Side-chain substitutions in a minibinder against a Bacteroidia DNA protection protein

The target was DNA protection during starvation protein from Bacteroidia, taken as this sequence: MKTNESTKVINLLNQVLSDLQVVYQNLRASHWLIKGNQFYQLHKFYEELYNETSEMVDEVAERILMLGGEPLHTYSDYLKASKITVVTKVPKGFESLKTVVDDQEYLLASYRSILDAADDNKDEGTVALMSDFIASTEKRLWMLHSTLA

The starting design was an 83-residue minibinder: MSGEEIVAQMMADYDKQSEKDDKEYDAAEARIQSEDEAEASDSDDADEIMARARRKRHRLRRQKAQIRQDRLFVYLLVMIANQ

The predicted pose of the binder on its target:
Amino acid sequence: MKTNESTKVINLLNQVLSDLQVVYQNLRASHWLIKGNQFYQLHKFYEELYNETSEMVDEVAERILMLGGEPLHTYSDYLKASKITVVTKVPKGFESLKTVVDDQEYLLASYRSILDAADDNKDEGTVALMSDFIASTEKRLWMLHSTLA
Amino acid sequence: MSGEEIVAQMMADYDKQSEKDDKEYDAAEARIQSEDEAEASDSDDADEIMARARRKRHRLRRQKAQIRQDRLFVYLLVMIANQ
């Protein structure tokens, strides 16, 4: 059932859907173009992270449908809506991870905003999904900051 | 052992464990599908049961990727400690 309260959650979910799609392509570009001493580890890391991001894209789109909304579904929609900076060059080695940190911190804030809006609407399904995303993203950021320190 | 040999051994170990993970997660996904199909055949709520199965499988696929990310972070930290 779609309500005015669900419209706010749906709009926030469509924002993060669009952001996840741009992050997904940024990670694929990093996977393709990464070079340097840590190539093997970073090449695999970018692949595993974009695999996870692809699952998150599907989960968000399906949640929007369950709420009675329509997921944004074109590349033009994603590029128009997203606040994520498109990666055009991939630095060597650990330097490439600095963009990943920025993107993950932005996404974490978005997940928290969606969780708050969903909680206000008693939308427990969206709260549960965002809780999962928050926990994994906090752990990833801790590991990224430790790697970059 | 050289830094290149250490990295090669760590990535060989990573690949071996990833093959084991693939088998374990494929079996877990198949079990979820089979169990929820059996429950749905006995229930008027078949669509909701099958939707739940899809969500469980999404979570399993994310978990597999997350475990692999965690291993790769450990390897990166070992390399930093050896510099």

The site was mostly helical. At one end, the target's Glu48, Glu52, Glu55, Asp58, Glu59, Glu62 and Asp132 formed an acidic stretch, faced by the binder's His58, Arg61, Arg62, Gln66 and Arg68. Further along, the target's Phe45, Leu49, Phe94, Met143 and Leu144 offered a nonpolar surface to the binder's Gln69, Leu72, Phe73, Leu76 and Ile80. All these binder residues lay on its second helix, while its first helix reached the target's Tyr40 and Lys44.

Every structure here was computed, and every outcome came from comparing predicted interfaces, with nothing measured. Each variant was compared with its parent, the best design up to that point.

The first variant changed the binder's histidine 58 to serine. In the second helix, the histidine hydrogen-bonded to the target's Glu55 and Glu62 and lay against Asp58 and Glu59. Predicted binding was about the same, and the parent was kept. Serine hydrogen-bonded to the target's Glu55 and Glu59, and the binder's Arg62 gained a salt bridge to target Glu52, which may have offset the lost contacts.

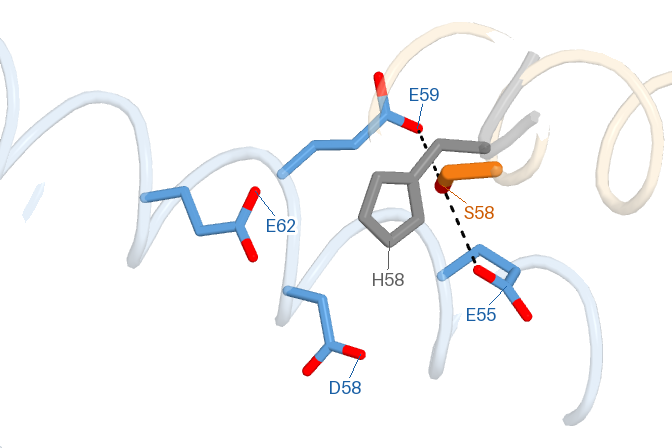
Histidine 58 to serine, with the old side chain gray, the new one orange, and the target's Glu55, Asp58, Glu59 and Glu62 blue. In every panel, a dashed line is a polar contact in that particular model; a bond that most other predictions lack is treated as absent in the text.

In the binder's first helix, methionine 11 was changed to leucine. The methionine rested on the target's Tyr40 and Lys44. This variant was a far poorer predicted binder and was set aside. Leucine kept Tyr40 but touched the target's Gln41 in place of Lys44. Both side chains are nonpolar, so the longer, more flexible shape of methionine was probably what suited this spot.

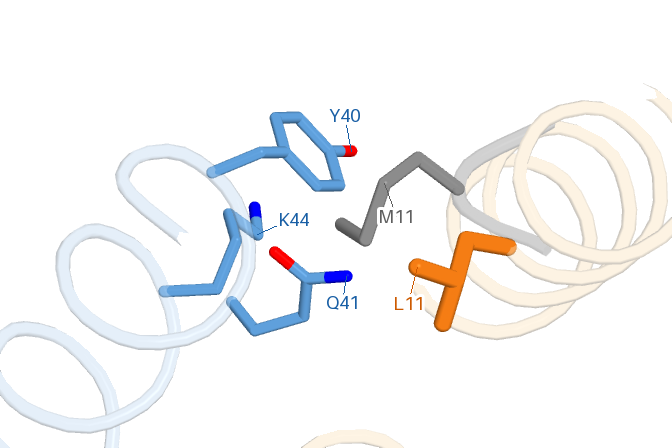
Methionine 11 to leucine, beside the target's Tyr40, Gln41 and Lys44.

Next came leucine 72 to phenylalanine, in the binder's second helix, where the leucine sat against the target's Lys44 and Phe45. The result was a much poorer predicted binder. It could not be placed on the target with confidence, so no new contacts could be assigned. The rigid aromatic ring may have been too bulky for the space.

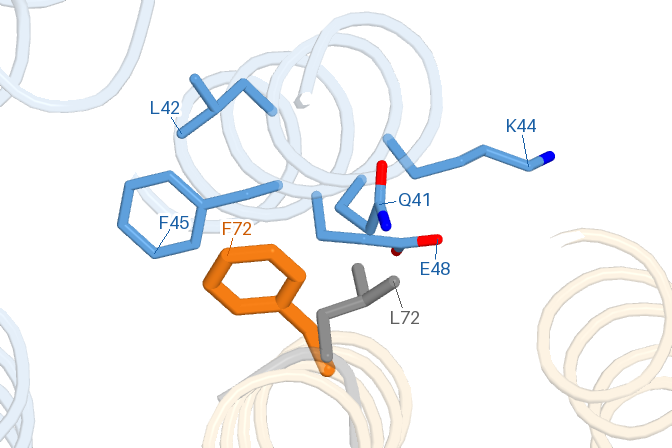
Leucine 72 to phenylalanine, with the target's Gln41, Leu42, Lys44, Phe45 and Glu48.

Leucine 72 to isoleucine replaced the same binder residue, over the target's Lys44 and Phe45, with an isomer. This too was a far poorer predicted binder, and leucine stayed. The binder took a different pose, with isoleucine against the target's Phe45, Glu48, Leu49 and Glu52. Isoleucine branches closer to the backbone, and the two substitutions together suggested that this position depended on shape as well as nonpolar character.

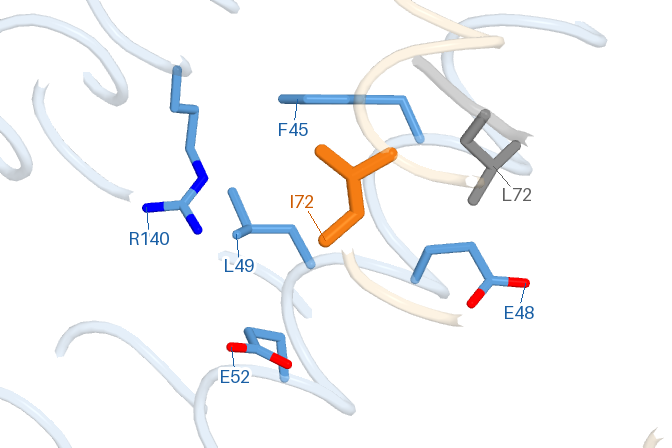
Leucine 72 to isoleucine, with the old binder laid onto the new pose, near the target's Phe45, Glu48, Leu49, Glu52 and Arg140.

One helical turn earlier, the binder's arginine 68 was changed to leucine. The arginine lay along the target's Glu48 and formed a salt bridge with it. The substitution gave a much poorer predicted binder and was dropped. No reliable pose emerged, so the cause remained uncertain, but leucine cannot pair with a carboxylate, and losing that pairing was a plausible reason.

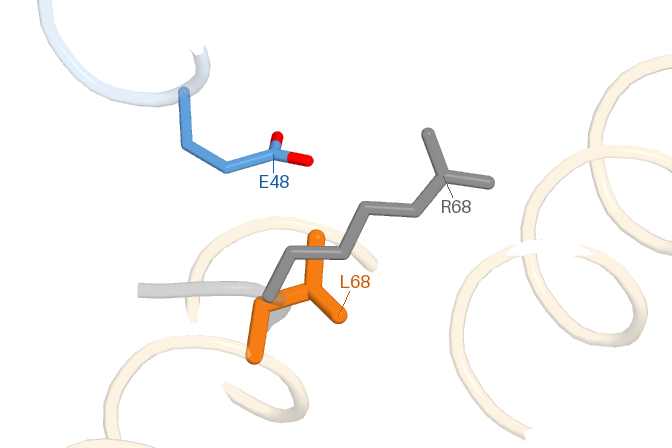
Arginine 68 to leucine, beside the target's Glu48.

Another variant changed glutamine 66 to arginine in the binder's second helix. The glutamine touched the target's Glu52 and hydrogen-bonded to it. Compared with the parent, this was a far poorer predicted binder. Arginine found no lasting contact with the target, and the binder's His58 lost its hydrogen bond to target Glu62. Even beside an acidic surface, added positive charge apparently could not replace a shorter, well-placed amide.

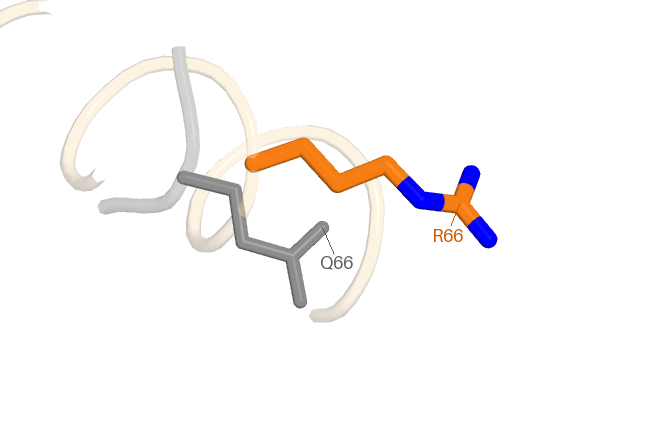
Glutamine 66 to arginine, with the old binder laid onto the new pose and no target residue close enough to draw.

Aspartate 36 to alanine altered a residue in the binder's first helix that had no regular contact with the target. The variant was a better predicted binder and became the parent. Alanine made no such contact either, but the binder's Arg54 gained a salt bridge to the target's Glu62. The effect was presumably indirect: alanine favors helices more than aspartate does, and removing a negative charge might ease the approach to an acidic site.

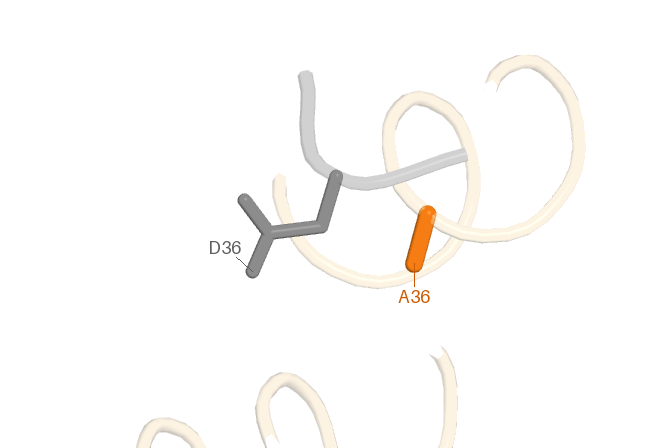
Aspartate 36 to alanine, with no target residue close enough to draw.

On this parent, arginine 62 was changed to valine. From the binder's second helix, the arginine reached across the target's Glu52, Glu55, Glu59 and Phe133 and formed salt bridges with Glu59 and Asp132. A far poorer predicted binder resulted. Valine touched only Glu52 and Glu55, while the binder's His58 lost its bond to target Glu62 and its Phe73 lost contact with target Arg140. Both the length and the charge of arginine probably mattered.

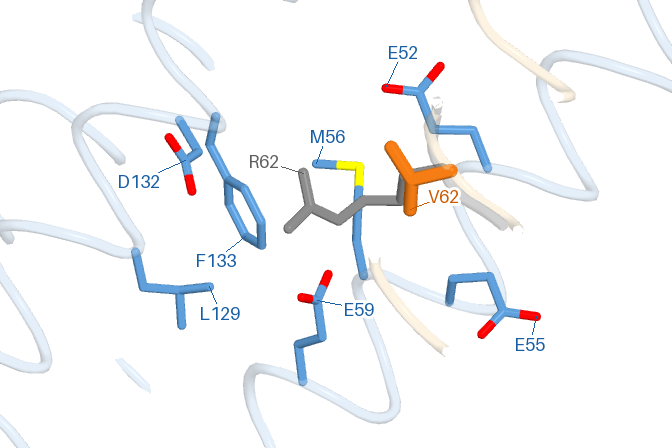
Arginine 62 to valine, among target residues including Glu52, Glu55, Glu59, Asp132 and Phe133.

The binder's glutamine 69 was then changed to serine. This second-helix glutamine nestled against the target's Phe45, Glu48 and Leu49 and hydrogen-bonded to Glu52 and Arg140. The variant was a poorer predicted binder and was not kept. Serine only grazed Phe45, Glu48 and Leu49 and made neither hydrogen bond. Although polar, it seemed too short to reach those partners.

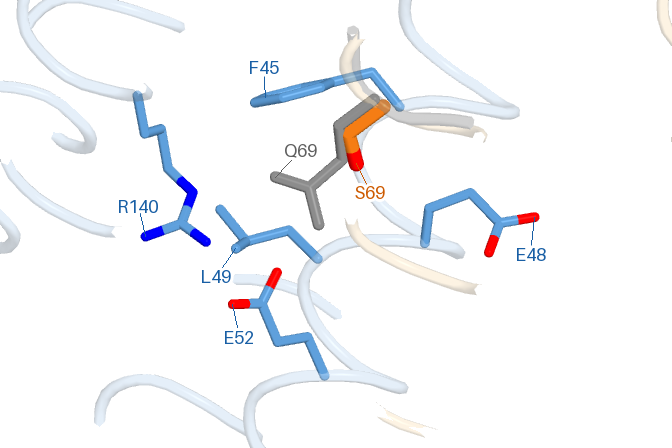
Glutamine 69 to serine, with the target's Phe45, Glu48, Leu49, Glu52 and Arg140.

Glutamine 69 to leucine put a nonpolar side chain of similar size where the binder's amide had linked the target's Glu52 and Arg140. It also made a poorer predicted binder, and glutamine stayed. Leucine fitted against the target's Phe45, Glu48, Leu49 and Arg140, and several contacts elsewhere rearranged. Serine and leucine both lacked glutamine's hydrogen bonds, which suggested that filling this space was not enough.

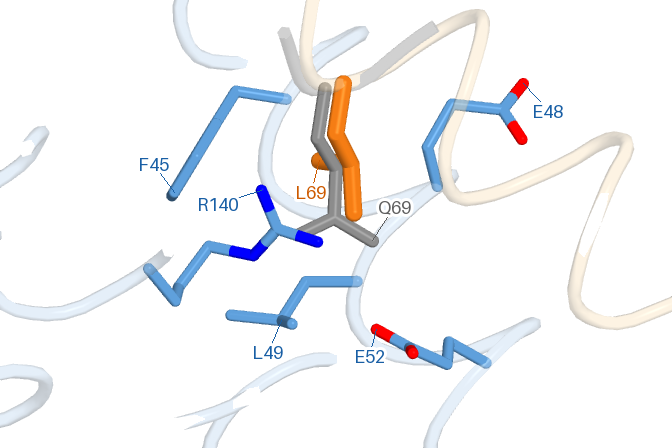
Glutamine 69 to leucine, with the target's Phe45, Glu48, Leu49, Glu52 and Arg140.

Arginine 61 to lysine exchanged one basic residue for another in the binder's second helix. The arginine leaned on the target's Glu55 and formed a salt bridge with it. The lysine variant was a much poorer predicted binder. Lysine held no steady contact, the pose shifted, and the binder's Arg54 and His58 lost interactions with the acidic stretch, although its Arg68 and Arg71 gained contacts. Arginine's longer reach and broad guanidinium group may have helped hold the helix in position.

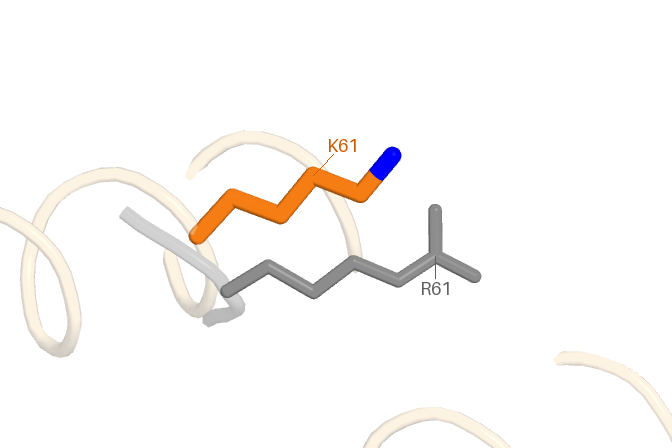
Arginine 61 to lysine, with the old binder laid onto the new pose and no target residue close enough to draw.

Further along that helix, the binder's valine 74 was changed to methionine. The valine only brushed the target's Met143. The variant was neither a better nor a poorer predicted binder, so the parent remained. Methionine made no persistent contact, suggesting that this position lay at the margin of the interface.

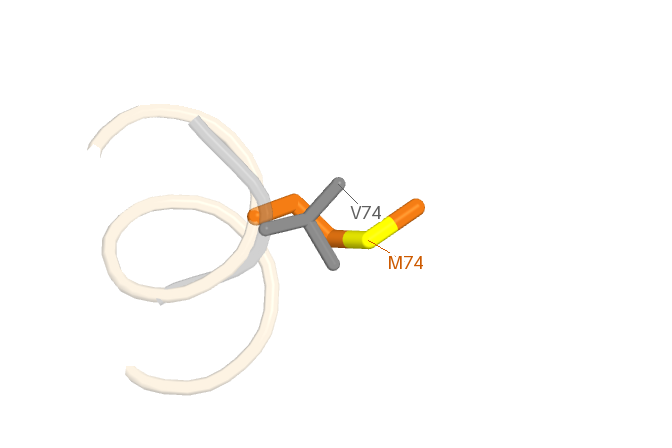
Valine 74 to methionine, with no target residue close enough to draw.

Near the end of the binder's second helix, isoleucine 80 was changed to histidine. The isoleucine lay against the target's Phe94 and Thr147. Predicted binding hardly moved, and isoleucine was retained. Histidine kept the contact with Phe94, while the binder's Leu77 took up target Thr147, perhaps compensating for what position 80 gave up.

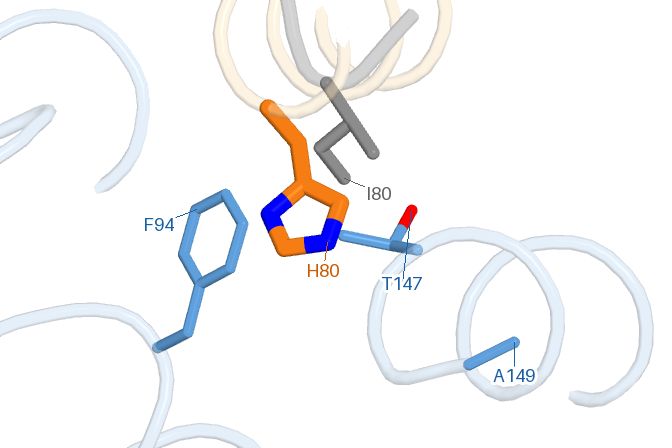
Isoleucine 80 to histidine, near the target's Phe94, Thr147 and Ala149.

Leucine 77 to threonine followed, one turn earlier in the binder, where the leucine touched the target's Ser146. As a predicted binder the variant was level with the parent, and it was not carried forward. Threonine made only glancing contact with target Thr147, and the binder's Leu76 gained a contact with target Leu42. A large nonpolar side chain appeared dispensable here.

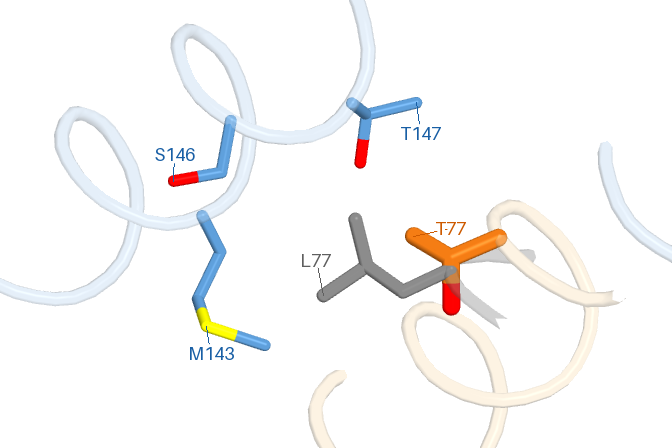
Leucine 77 to threonine, near the target's Met143, Ser146 and Thr147.

In the same helix, the binder's tyrosine 75 was changed to isoleucine. The tyrosine had no consistent contact with the target. This produced a better predicted binder, which became the parent and carried both Ala36 and Ile75. Isoleucine just skimmed the target's Gln41, and the neighboring binder residue Leu76 gained a contact with target Leu42. The smaller side chain may have let the helix settle, but the same Leu42 contact had appeared with threonine 77 without benefit, so the contacts did not fully explain the gain.

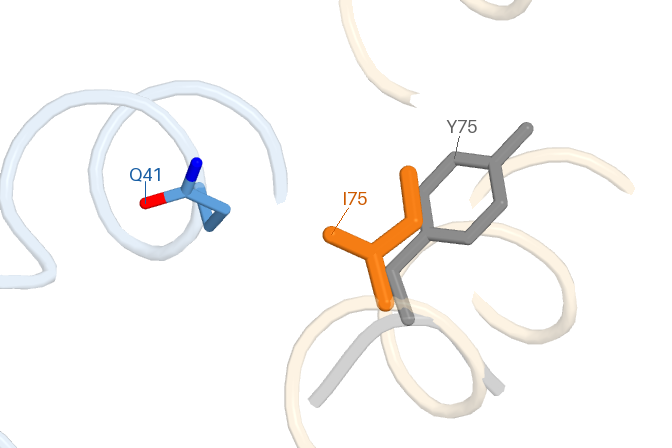
Tyrosine 75 to isoleucine, beside the target's Gln41.

On the new parent, isoleucine 80 to valine shortened the binder side chain that rested on the target's Phe94 and Thr147. The variant was a comparable predicted binder, and the parent stood. Valine reached both of the same residues, so the extra carbon of isoleucine seemed to add little.

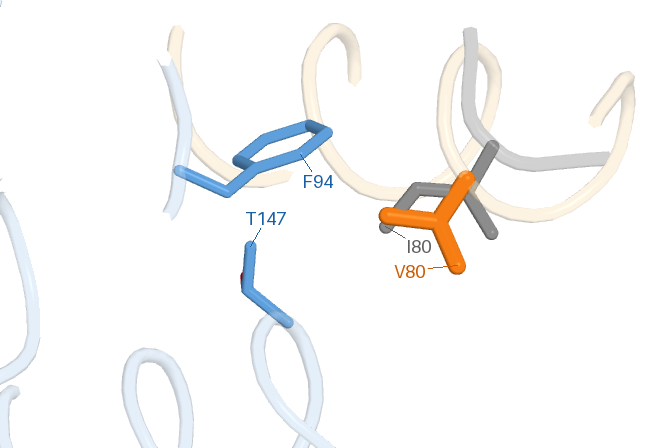
Isoleucine 80 to valine, with the target's Phe94 and Thr147.

Isoleucine 80 to leucine moved the branch point of that binder side chain over the target's Phe94 and Thr147. Again predicted binding was essentially unchanged, and isoleucine stayed. Leucine preserved both contacts. Since histidine, valine and leucine had all kept Phe94, this position appeared tolerant of varied shapes that could lie against its ring.

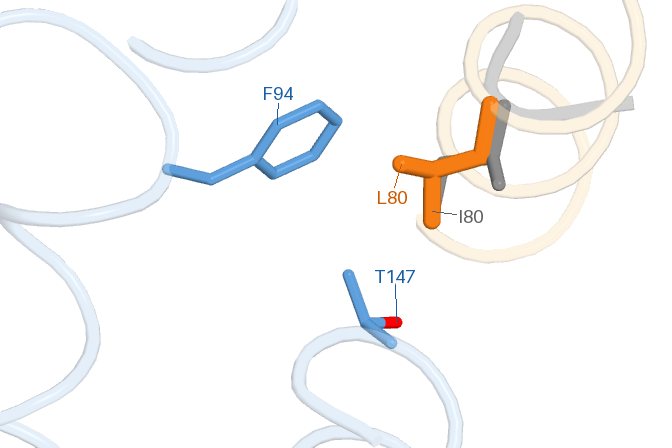
Isoleucine 80 to leucine, with the target's Phe94 and Thr147.

The best design overall combined aspartate 36 to alanine with tyrosine 75 to isoleucine. It was a far better predicted binder than the starting design, and its interface was modelled with confidence.

Its sequence was: MSGEEIVAQMMADYDKQSEKDDKEYDAAEARIQSEAEAEASDSDDADEIMARARRKRHRLRRQKAQIRQDRLFVILLVMIANQ

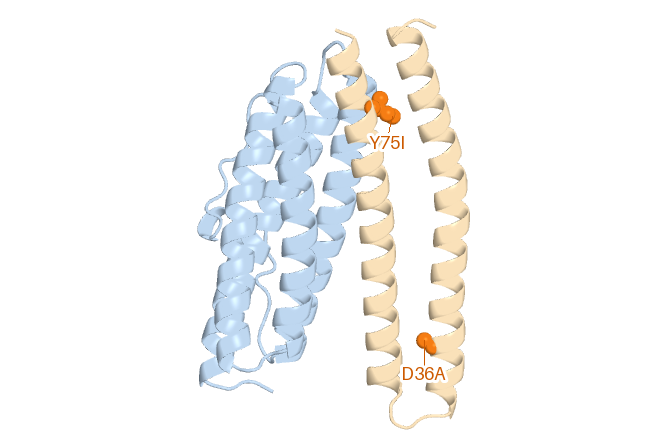
The whole final complex, with the target pale blue, the binder pale orange, and the substituted side chains Ala36 and Ile75 as orange spheres.

Taken together, the predictions favored a helix that met the target's acidic stretch with precisely placed basic and polar side chains. On the binder, these were Arg61 for target Glu55, Arg62 for target Glu59 and Asp132, and Arg68 for target Glu48. Glutamine was preferred at binder positions 66 and 69, both hydrogen-bonding to target Glu52 and the latter also to target Arg140. Among the nonpolar residues, the predictions favored the binder's Leu72 against target Phe45 and its Met11 against target Tyr40. The binder's Phe73 and Leu76 also lay against the target, and its Asp70 paired with target Lys139, but none of these was varied.

Binder positions 58, 74, 77 and 80 tolerated the substitutions tried, and the gains came from positions with little or no direct contact, alanine at 36 and isoleucine at 75. The predictions disfavored replacing the central arginines with nonpolar residues, giving up the glutamine hydrogen bonds, or putting phenylalanine at 72. They also warned against treating similar residues as interchangeable, since lysine at 61, isoleucine at 72 and leucine at 11 each preserved the general chemistry and still gave a far poorer predicted binder.